# Reading a nanobody interface with a multi-ubiquitin domain-containing protein

The target was a bacterial multi-ubiquitin domain-containing protein: MEHKNDSSKDHGNGHNKVYVIVVNGREKEWNKKEISFKEVVILAFGSYQENNRTCYTVTYTRGNNHKPQGSMVVGDTIRIKHKMIFNVTATDKS

The starting binder was a nanobody (VHH): QVQLVEYGGGSVQAGGYLRLSCVASGSTSSIIFMGWYRQAPGKERELVASILNDVGISYADSVKGRFTISRDNAKNTVYLQMNSLKPEDTAVYYCAALVEGRGFYRYWGQGTQVTVSS

Folding the sequences together gives this model.
Amino acid sequence: MEHKNDSSKDHGNGHNKVYVIVVNGREKEWNKKEISFKEVVILAFGSYQENNRTCYTVTYTRGNNHKPQGSMVVGDTIRIKHKMIFNVTATDKS
Amino acid sequence: QVQLVEYGGGSVQAGGYLRLSCVASGSTSSIIFMGWYRQAPGKERELVASILNDVGISYADSVKGRFTISRDNAKNTVYLQMNSLKPEDTAVYYCAALVEGRGFYRYWGQGTQVTVSS
Repeated sequence: MEHKNDSSKDHGNGHNKVYVIVVNGREKEWNKKEISFKEVVILAFGSYQENNRTCYTVTYTRGNNHKPQGSMVVGDTIRIKHKMIFNVTATDKS
Repeated sequence: QVQLVEYGGGSVQAGGYLRLSCVASGSTSSIIFMGWYRQAPGKERELVASILNDVGISYADSVKGRFTISRDNAKNTVYLQMNSLKPEDTAVYYCAALVEGRGFYRYWGQGTQVTVSS
């Protein structure tokens, strides 16, 4: 019984799985089944402005079968899928 | 308040390796993001590697497969193992942390020079 412990192989337990998701065109490793609005924004920009001058828009595609595409609002947490794609923009109120 | 200090910079020949560490002190329990950026002369500061909430790991394409980021939460320290170093990796390397409190605050270290000679 050789190579049954290959690191790429899922042993039937999803919480051991490392996901790859795409945020603004760049692949990110993510080792949790869920991601929050704030986490997506921080993956995209490396920061999060919690003031009333910055608005974030988060959309996704290649989501789960129940909602394969959509948007997130502040406070949302969603289940992810391998190679799920997020697009994040920041708009300053001026 | 969070203070960041980088260690492990220096000069090496191409193909060599270095390990950077960044020690965080102060109010460290609210750190949600730690990462390494670098800035070569005349270039913009760029993200090299980061850890978000101990679950999200990101690498720049130019270092993927050669650099590894890790974190020791007991020591409030983030490491960057840099293997197969190339002259183009020459830069000042900065540790950064994002702290969640009443707002989000980003803190920077002073930077450590990495020089890779051919």

The site took in a target strand (R26 to W30), the loop residues N31 and K32, a helix bearing K38, E39, I42 and L43, and a further loop that included G46, S47, Y48 and E50. At the start, the binder's CDR2 lay along the strand and reached the helix, while CDR1 and CDR3 met the helix and the loop beyond it. Residues are numbered sequentially along each chain, not by an antibody scheme.

All structures and outcomes here were computed from models of the interface, and none was measured. Each trial made one mutation in the current lead, initially the starting nanobody, and was compared with that lead.

## The CDR2 turn and the CDR3 contacts

Trial 1 made V55S in CDR2. The valine had rested against the target's W30, N31 and K32, with a hydrogen bond from its backbone to that of N31. The mutation was expected to enhance affinity, and the variant became the current lead. Serine kept the backbone bond and the packing against W30 and K32, although it no longer packed on N31 and the binder's N53 lost its hydrogen bond to the target's E39. These contacts did not explain the gain.

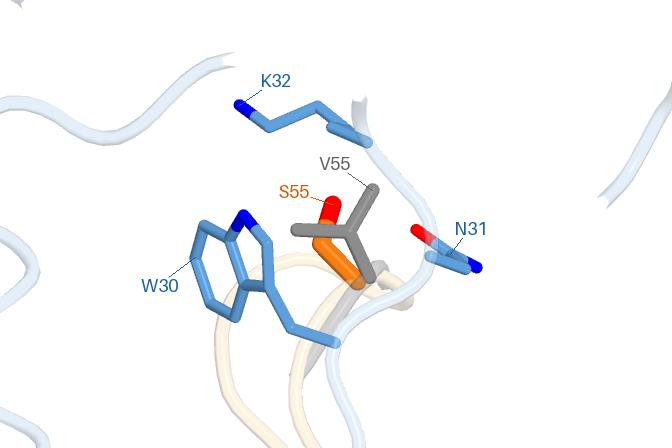
V55S beside the target's W30, N31 and K32, with the old side chain in gray, the new one in orange and target residues in blue. Only one of the repeated predictions is pictured each time, with dashes for its possible hydrogen bonds; the text goes by what most predictions agree on, which may be fewer bonds.

Trial 2 turned to CDR3 with F104L, replacing a ring that lay against the target's K38, Y48 and E50. Leucine was expected to reduce affinity, so F104 stayed. The variant could not be placed reliably on the target. Leucine is hydrophobic too, but it probably lacked the broad, flat face needed to cover a tyrosine and the aliphatic stems of two charged residues.

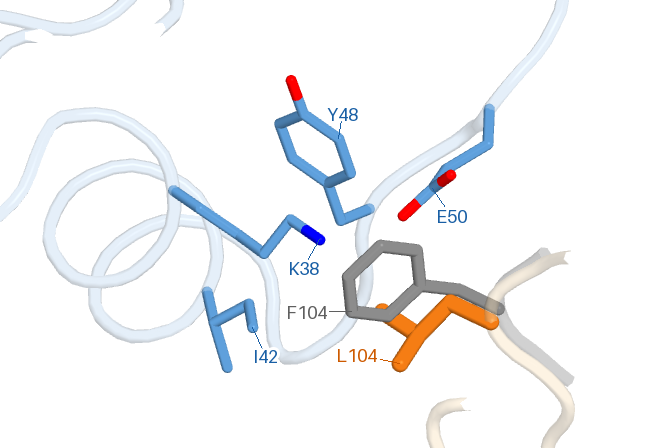
F104L with the target's K38, I42, Y48 and E50.

In trial 3, R106N changed a CDR3 arginine that only grazed the target's F45, G46 and S47. A large enhancement of affinity was predicted, and N106 joined S55 in the current lead. The asparagine formed a hydrogen bond to the backbone of G46. A short amide side chain can meet an exposed peptide group with little loss of freedom, which may have suited this loop better than a long, flexible arginine.

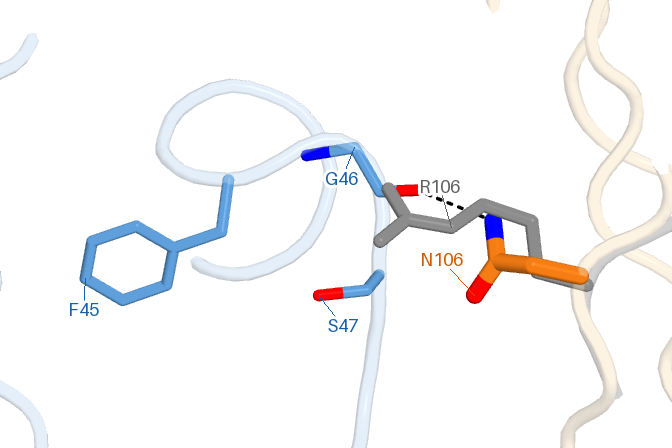
R106N with the target's F45, G46 and S47.

## CDR2 around the target's W30

Trial 4 tested L52Y. The binder's L52 sat between strand and helix, touching the target's W30, E39, I42 and L43. Tyrosine was expected to reduce affinity sharply and was not kept. No dependable binding pose emerged. The leucine already occupied a largely hydrophobic hollow, and a longer, rigid ring tipped with a hydroxyl probably did not fit there.

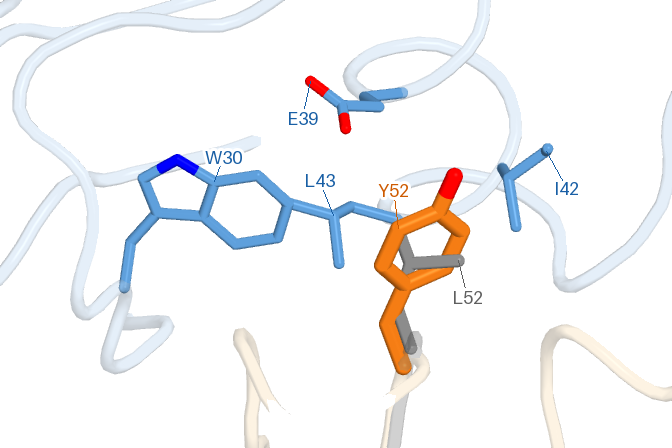
L52Y among the target's W30, E39, I42 and L43.

Trial 5, G56Y, added a side chain where the binder's glycine had only brushed the target's E29 and W30. Predicted affinity fell steeply, and the lead kept its glycine. The modelled complex was too uncertain to read contacts from. Glycine may have allowed a backbone shape or a close approach that tyrosine could not, since its neighbours at 55 and 57 both bonded to the target's backbone.

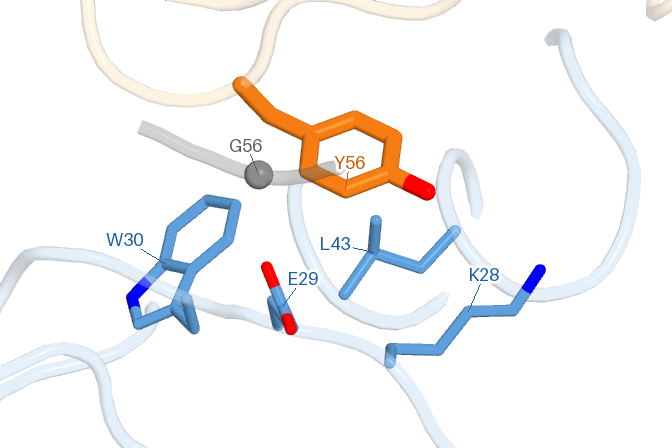
G56Y near the target's K28, E29, W30 and L43.

Trial 6 introduced S55F, where the binder's serine touched the target's W30 and K32 and shared a backbone hydrogen bond with N31. Affinity was expected to stay about the same, so serine remained. Phenylalanine preserved those contacts and added packing against N31. There was evidently room for a ring, but the extra contact brought no clear benefit.

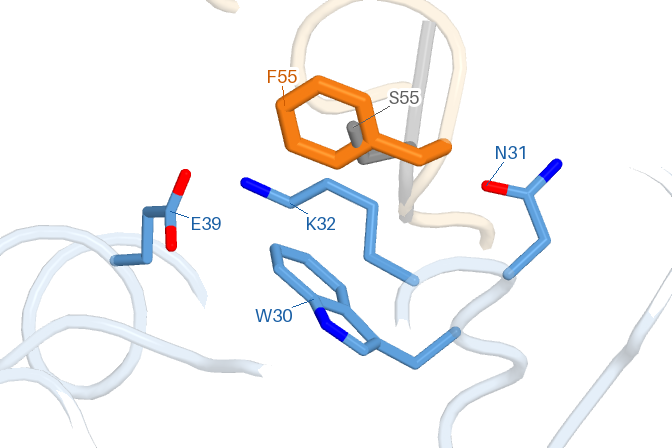
S55F with the target's W30, N31, K32 and E39.

## CDR3 at the Y48 loop and CDR2 along the strand

Trial 7, F104G, removed the binder's ring from the target's K38, Y48 and E50 altogether. This was expected to reduce affinity greatly, and the lead was unchanged. Glycine made a backbone-to-backbone hydrogen bond with Y48, but the packing disappeared, as did the bond from the binder's N106 to the target's G46. The ring may therefore have both covered target surface and held CDR3 in position.

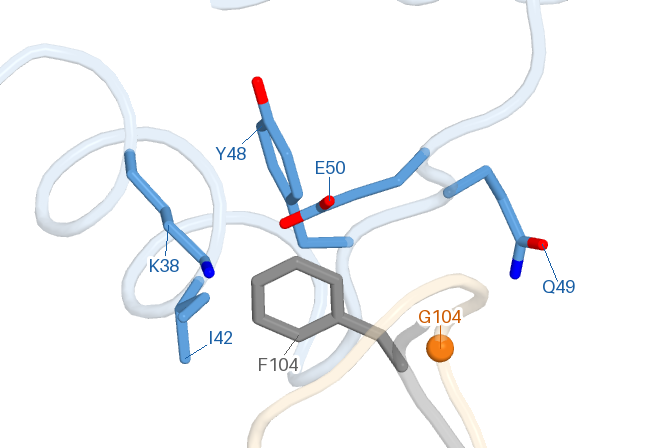
F104G with the target's K38, I42, Y48, Q49 and E50.

With S55K, trial 8 placed a positive charge where serine met the target's W30, N31 and K32. The prediction was a severe reduction in affinity, so the mutation was dropped. The variant had no trustworthy pose. Repulsion from the target's K32 was conceivable, but there were no reliable contacts against which to check that idea.

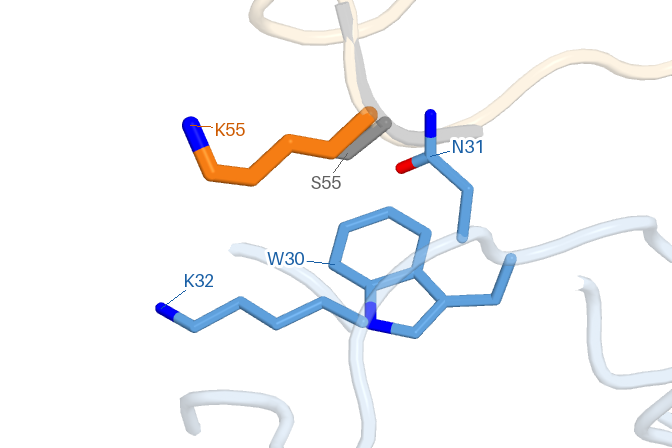
S55K with the target's W30, N31 and K32.

Trial 9 made S55R, exchanging the same serine, beside the target's W30 and K32 and bonded to N31, for arginine. Little change in affinity was expected, and S55 was retained. Arginine kept serine's contacts and reached the target's E39 to form a salt bridge, whose value may have been offset by the cost of shedding water and ordering a long side chain. Positive charge alone thus could not account for the lysine result.

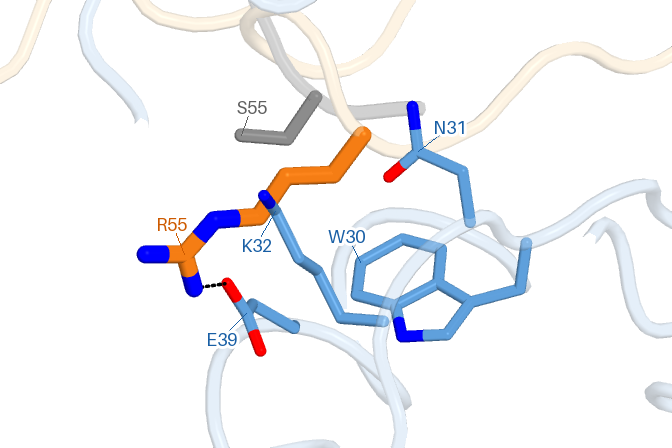
S55R with the target's W30, N31, K32 and E39.

Trial 10 was N106G, which took away the CDR3 amide bonded to the backbone of the target's G46. It was expected to reduce affinity, leaving N106 in the lead. Glycine made no persistent contact with the target. This suggested that asparagine contributed something of its own in trial 3, beyond simply displacing arginine.

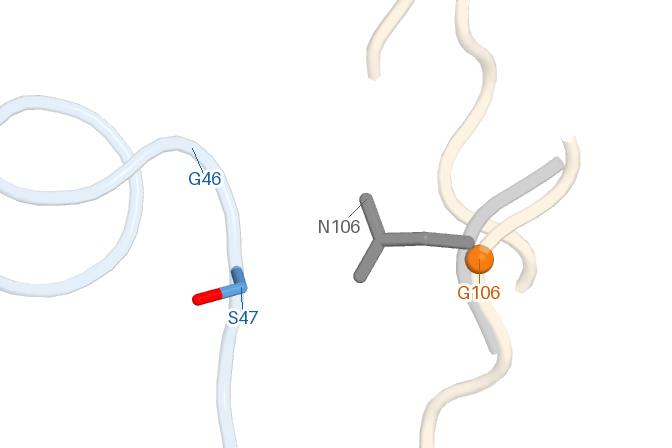
N106G with the target's G46 and S47.

In trial 11, S55T added a methyl group to the binder's serine next to the target's W30, N31 and K32. Predicted affinity was essentially unchanged, and the lead stood. Threonine touched all three residues and kept the backbone bond to N31. Because it is branched like the original valine yet performed like serine, branching alone was unlikely to explain trial 1.

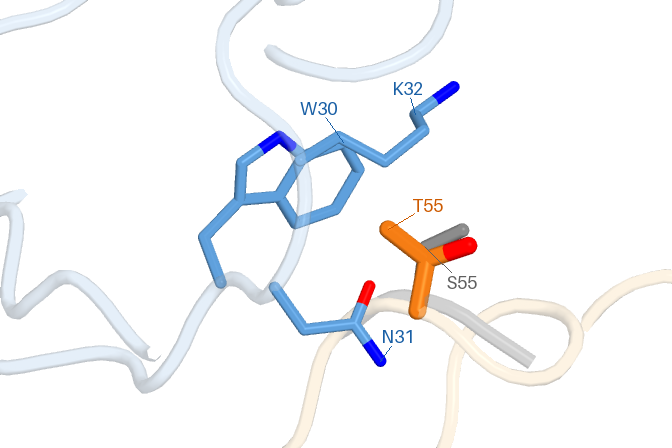
S55T with the target's W30, N31 and K32.

Trial 12 examined I57T in CDR2, where isoleucine was linked to the target's E29 through a hydrogen bond between their backbones. Threonine was expected to reduce affinity substantially, so I57 stayed. The backbone bond survived, and the contacts offered no explanation for the loss. The larger, nonpolar isoleucine might have supported the shape of CDR2 itself.

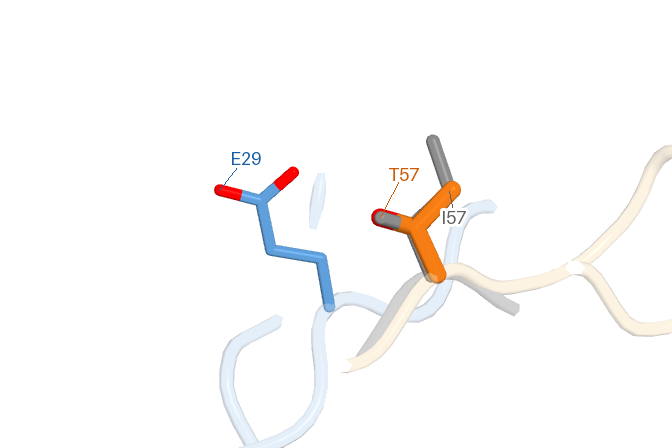
I57T beside the target's E29.

Trial 13, S55W, put the largest side chain in place of the binder's serine at the target's W30, N31 and K32. The expected affinity stayed close to that of the current lead, which kept serine. Tryptophan packed against all three, held the backbone bond and added a hydrogen bond to the target's E39. As with arginine, reaching E39 gave no evident advantage, so a longer contact list did not by itself improve the design.

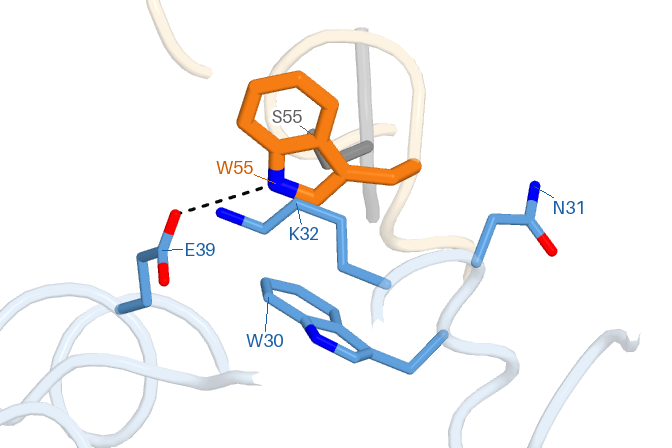
S55W with the target's W30, N31, K32 and E39.

Trial 14 used F104S to swap the CDR3 ring lying on the target's K38, Y48 and E50 for a small polar group. A large reduction in affinity was predicted, and phenylalanine was kept. Serine touched Y48 and hydrogen-bonded to its backbone but no longer packed against K38 or E50. Together with leucine and glycine, it pointed to a need for broad aromatic coverage that a single hydrogen bond could not replace.

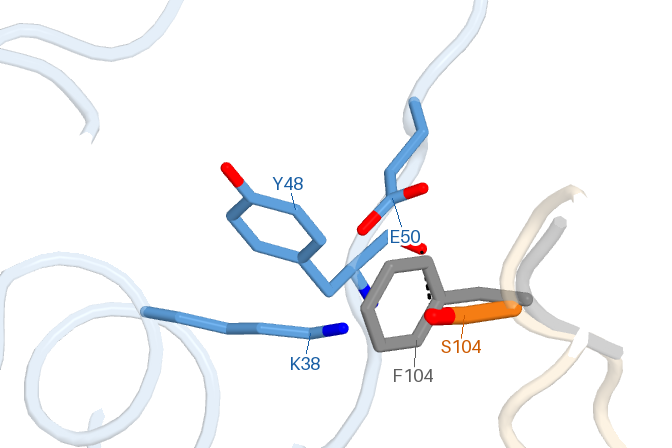
F104S with the target's K38, Y48 and E50, showing the old binder laid onto the new pose.

In trial 15, N106I replaced the binder's link to the backbone of the target's G46 with a nonpolar side chain. Isoleucine was expected to reduce affinity markedly and was set aside. The prediction did not settle on a credible complex. Like glycine, isoleucine has no side-chain group for hydrogen bonding, and its branched bulk may also have crowded the loop, which would fit the larger loss.

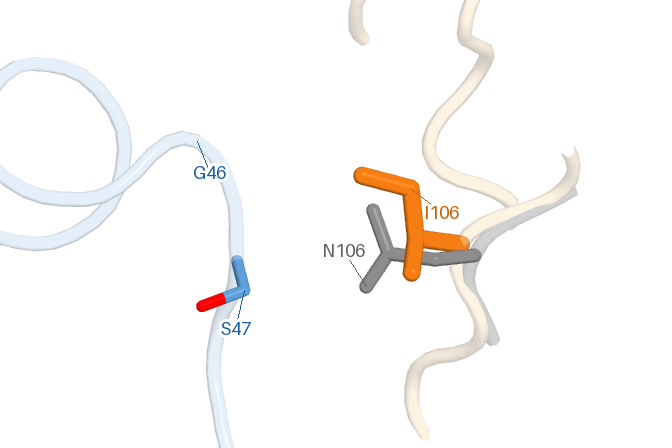
N106I with the target's G46 and S47, showing the variant laid onto the earlier design's pose.

## The target's strand edge and helix face

Trial 16 made Y59R in CDR2, where tyrosine had only marginal contact with the target's E29. Arginine was expected to enhance affinity and was carried into the current lead alongside S55 and N106. It formed a salt bridge with E29. The likely benefit was that it engaged an acidic side chain whose backbone was already held by the binder's I57, extending the pairing along the strand.

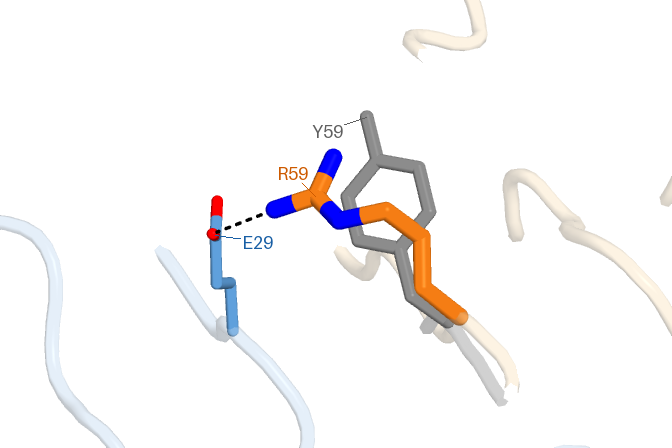
Y59R beside the target's E29.

Trial 17 tried L98F at a CDR3 leucine nestled against the target's I42 and S47. The computed outcome was a steep reduction in affinity, so leucine remained. No pose could be assigned with confidence. As at position 52, a ring probably demanded more room than was available beside I42.

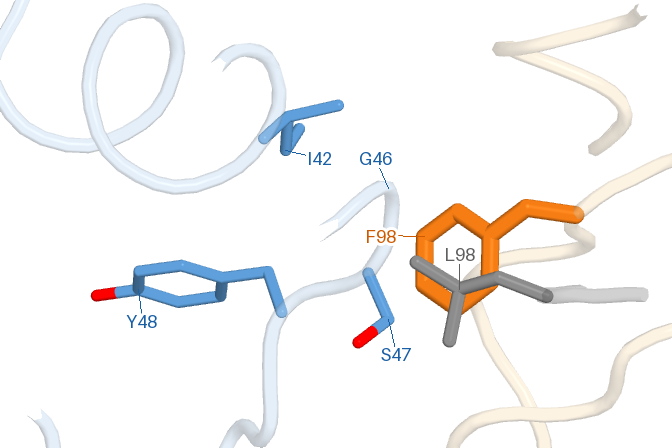
L98F with the target's I42, G46, S47 and Y48.

## The whole interface

The best design overall was V55S/Y59R/R106N: QVQLVEYGGGSVQAGGYLRLSCVASGSTSSIIFMGWYRQAPGKERELVASILNDSGISRADSVKGRFTISRDNAKNTVYLQMNSLKPEDTAVYYCAALVEGRGFYNYWGQGTQVTVSS

Its interface was modelled with confidence, and it was expected to enhance affinity greatly over the starting nanobody, with R106N providing the largest step.

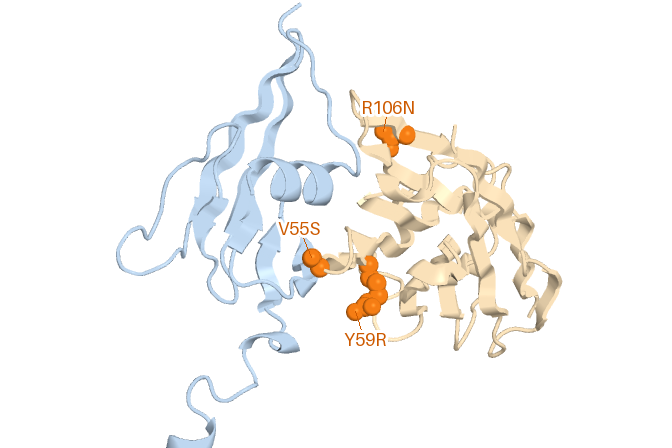
The final complex, with the target in pale blue, the binder in pale orange and the side chains that differ from the start as orange spheres.

Against this target, the predictions favor a closely fitted hydrophobic center around I42: leucine at binder positions 52 and 98, joined by the untested F33. They favor an aromatic ring at binder position 104 to cover the target's K38, Y48 and E50, and asparagine at 106 to bond with the backbone of G46.

Along the target's strand, they favor CDR2 backbone bonds to E29 and N31, with the binder keeping G56 and I57 and using R59 to pair with E29. The binder's S58, K64 and E100 made polar contacts with the target's K28, E27 and K38, respectively, but were never varied. Binder position 55 was fairly permissive: serine, threonine, phenylalanine, arginine and tryptophan fared alike, while valine did worse and lysine far worse.

The changes to avoid, on these predictions, are rings at binder positions 52, 56 and 98, smaller side chains at 104, threonine at 57, lysine at 55, and arginine, glycine or isoleucine at 106.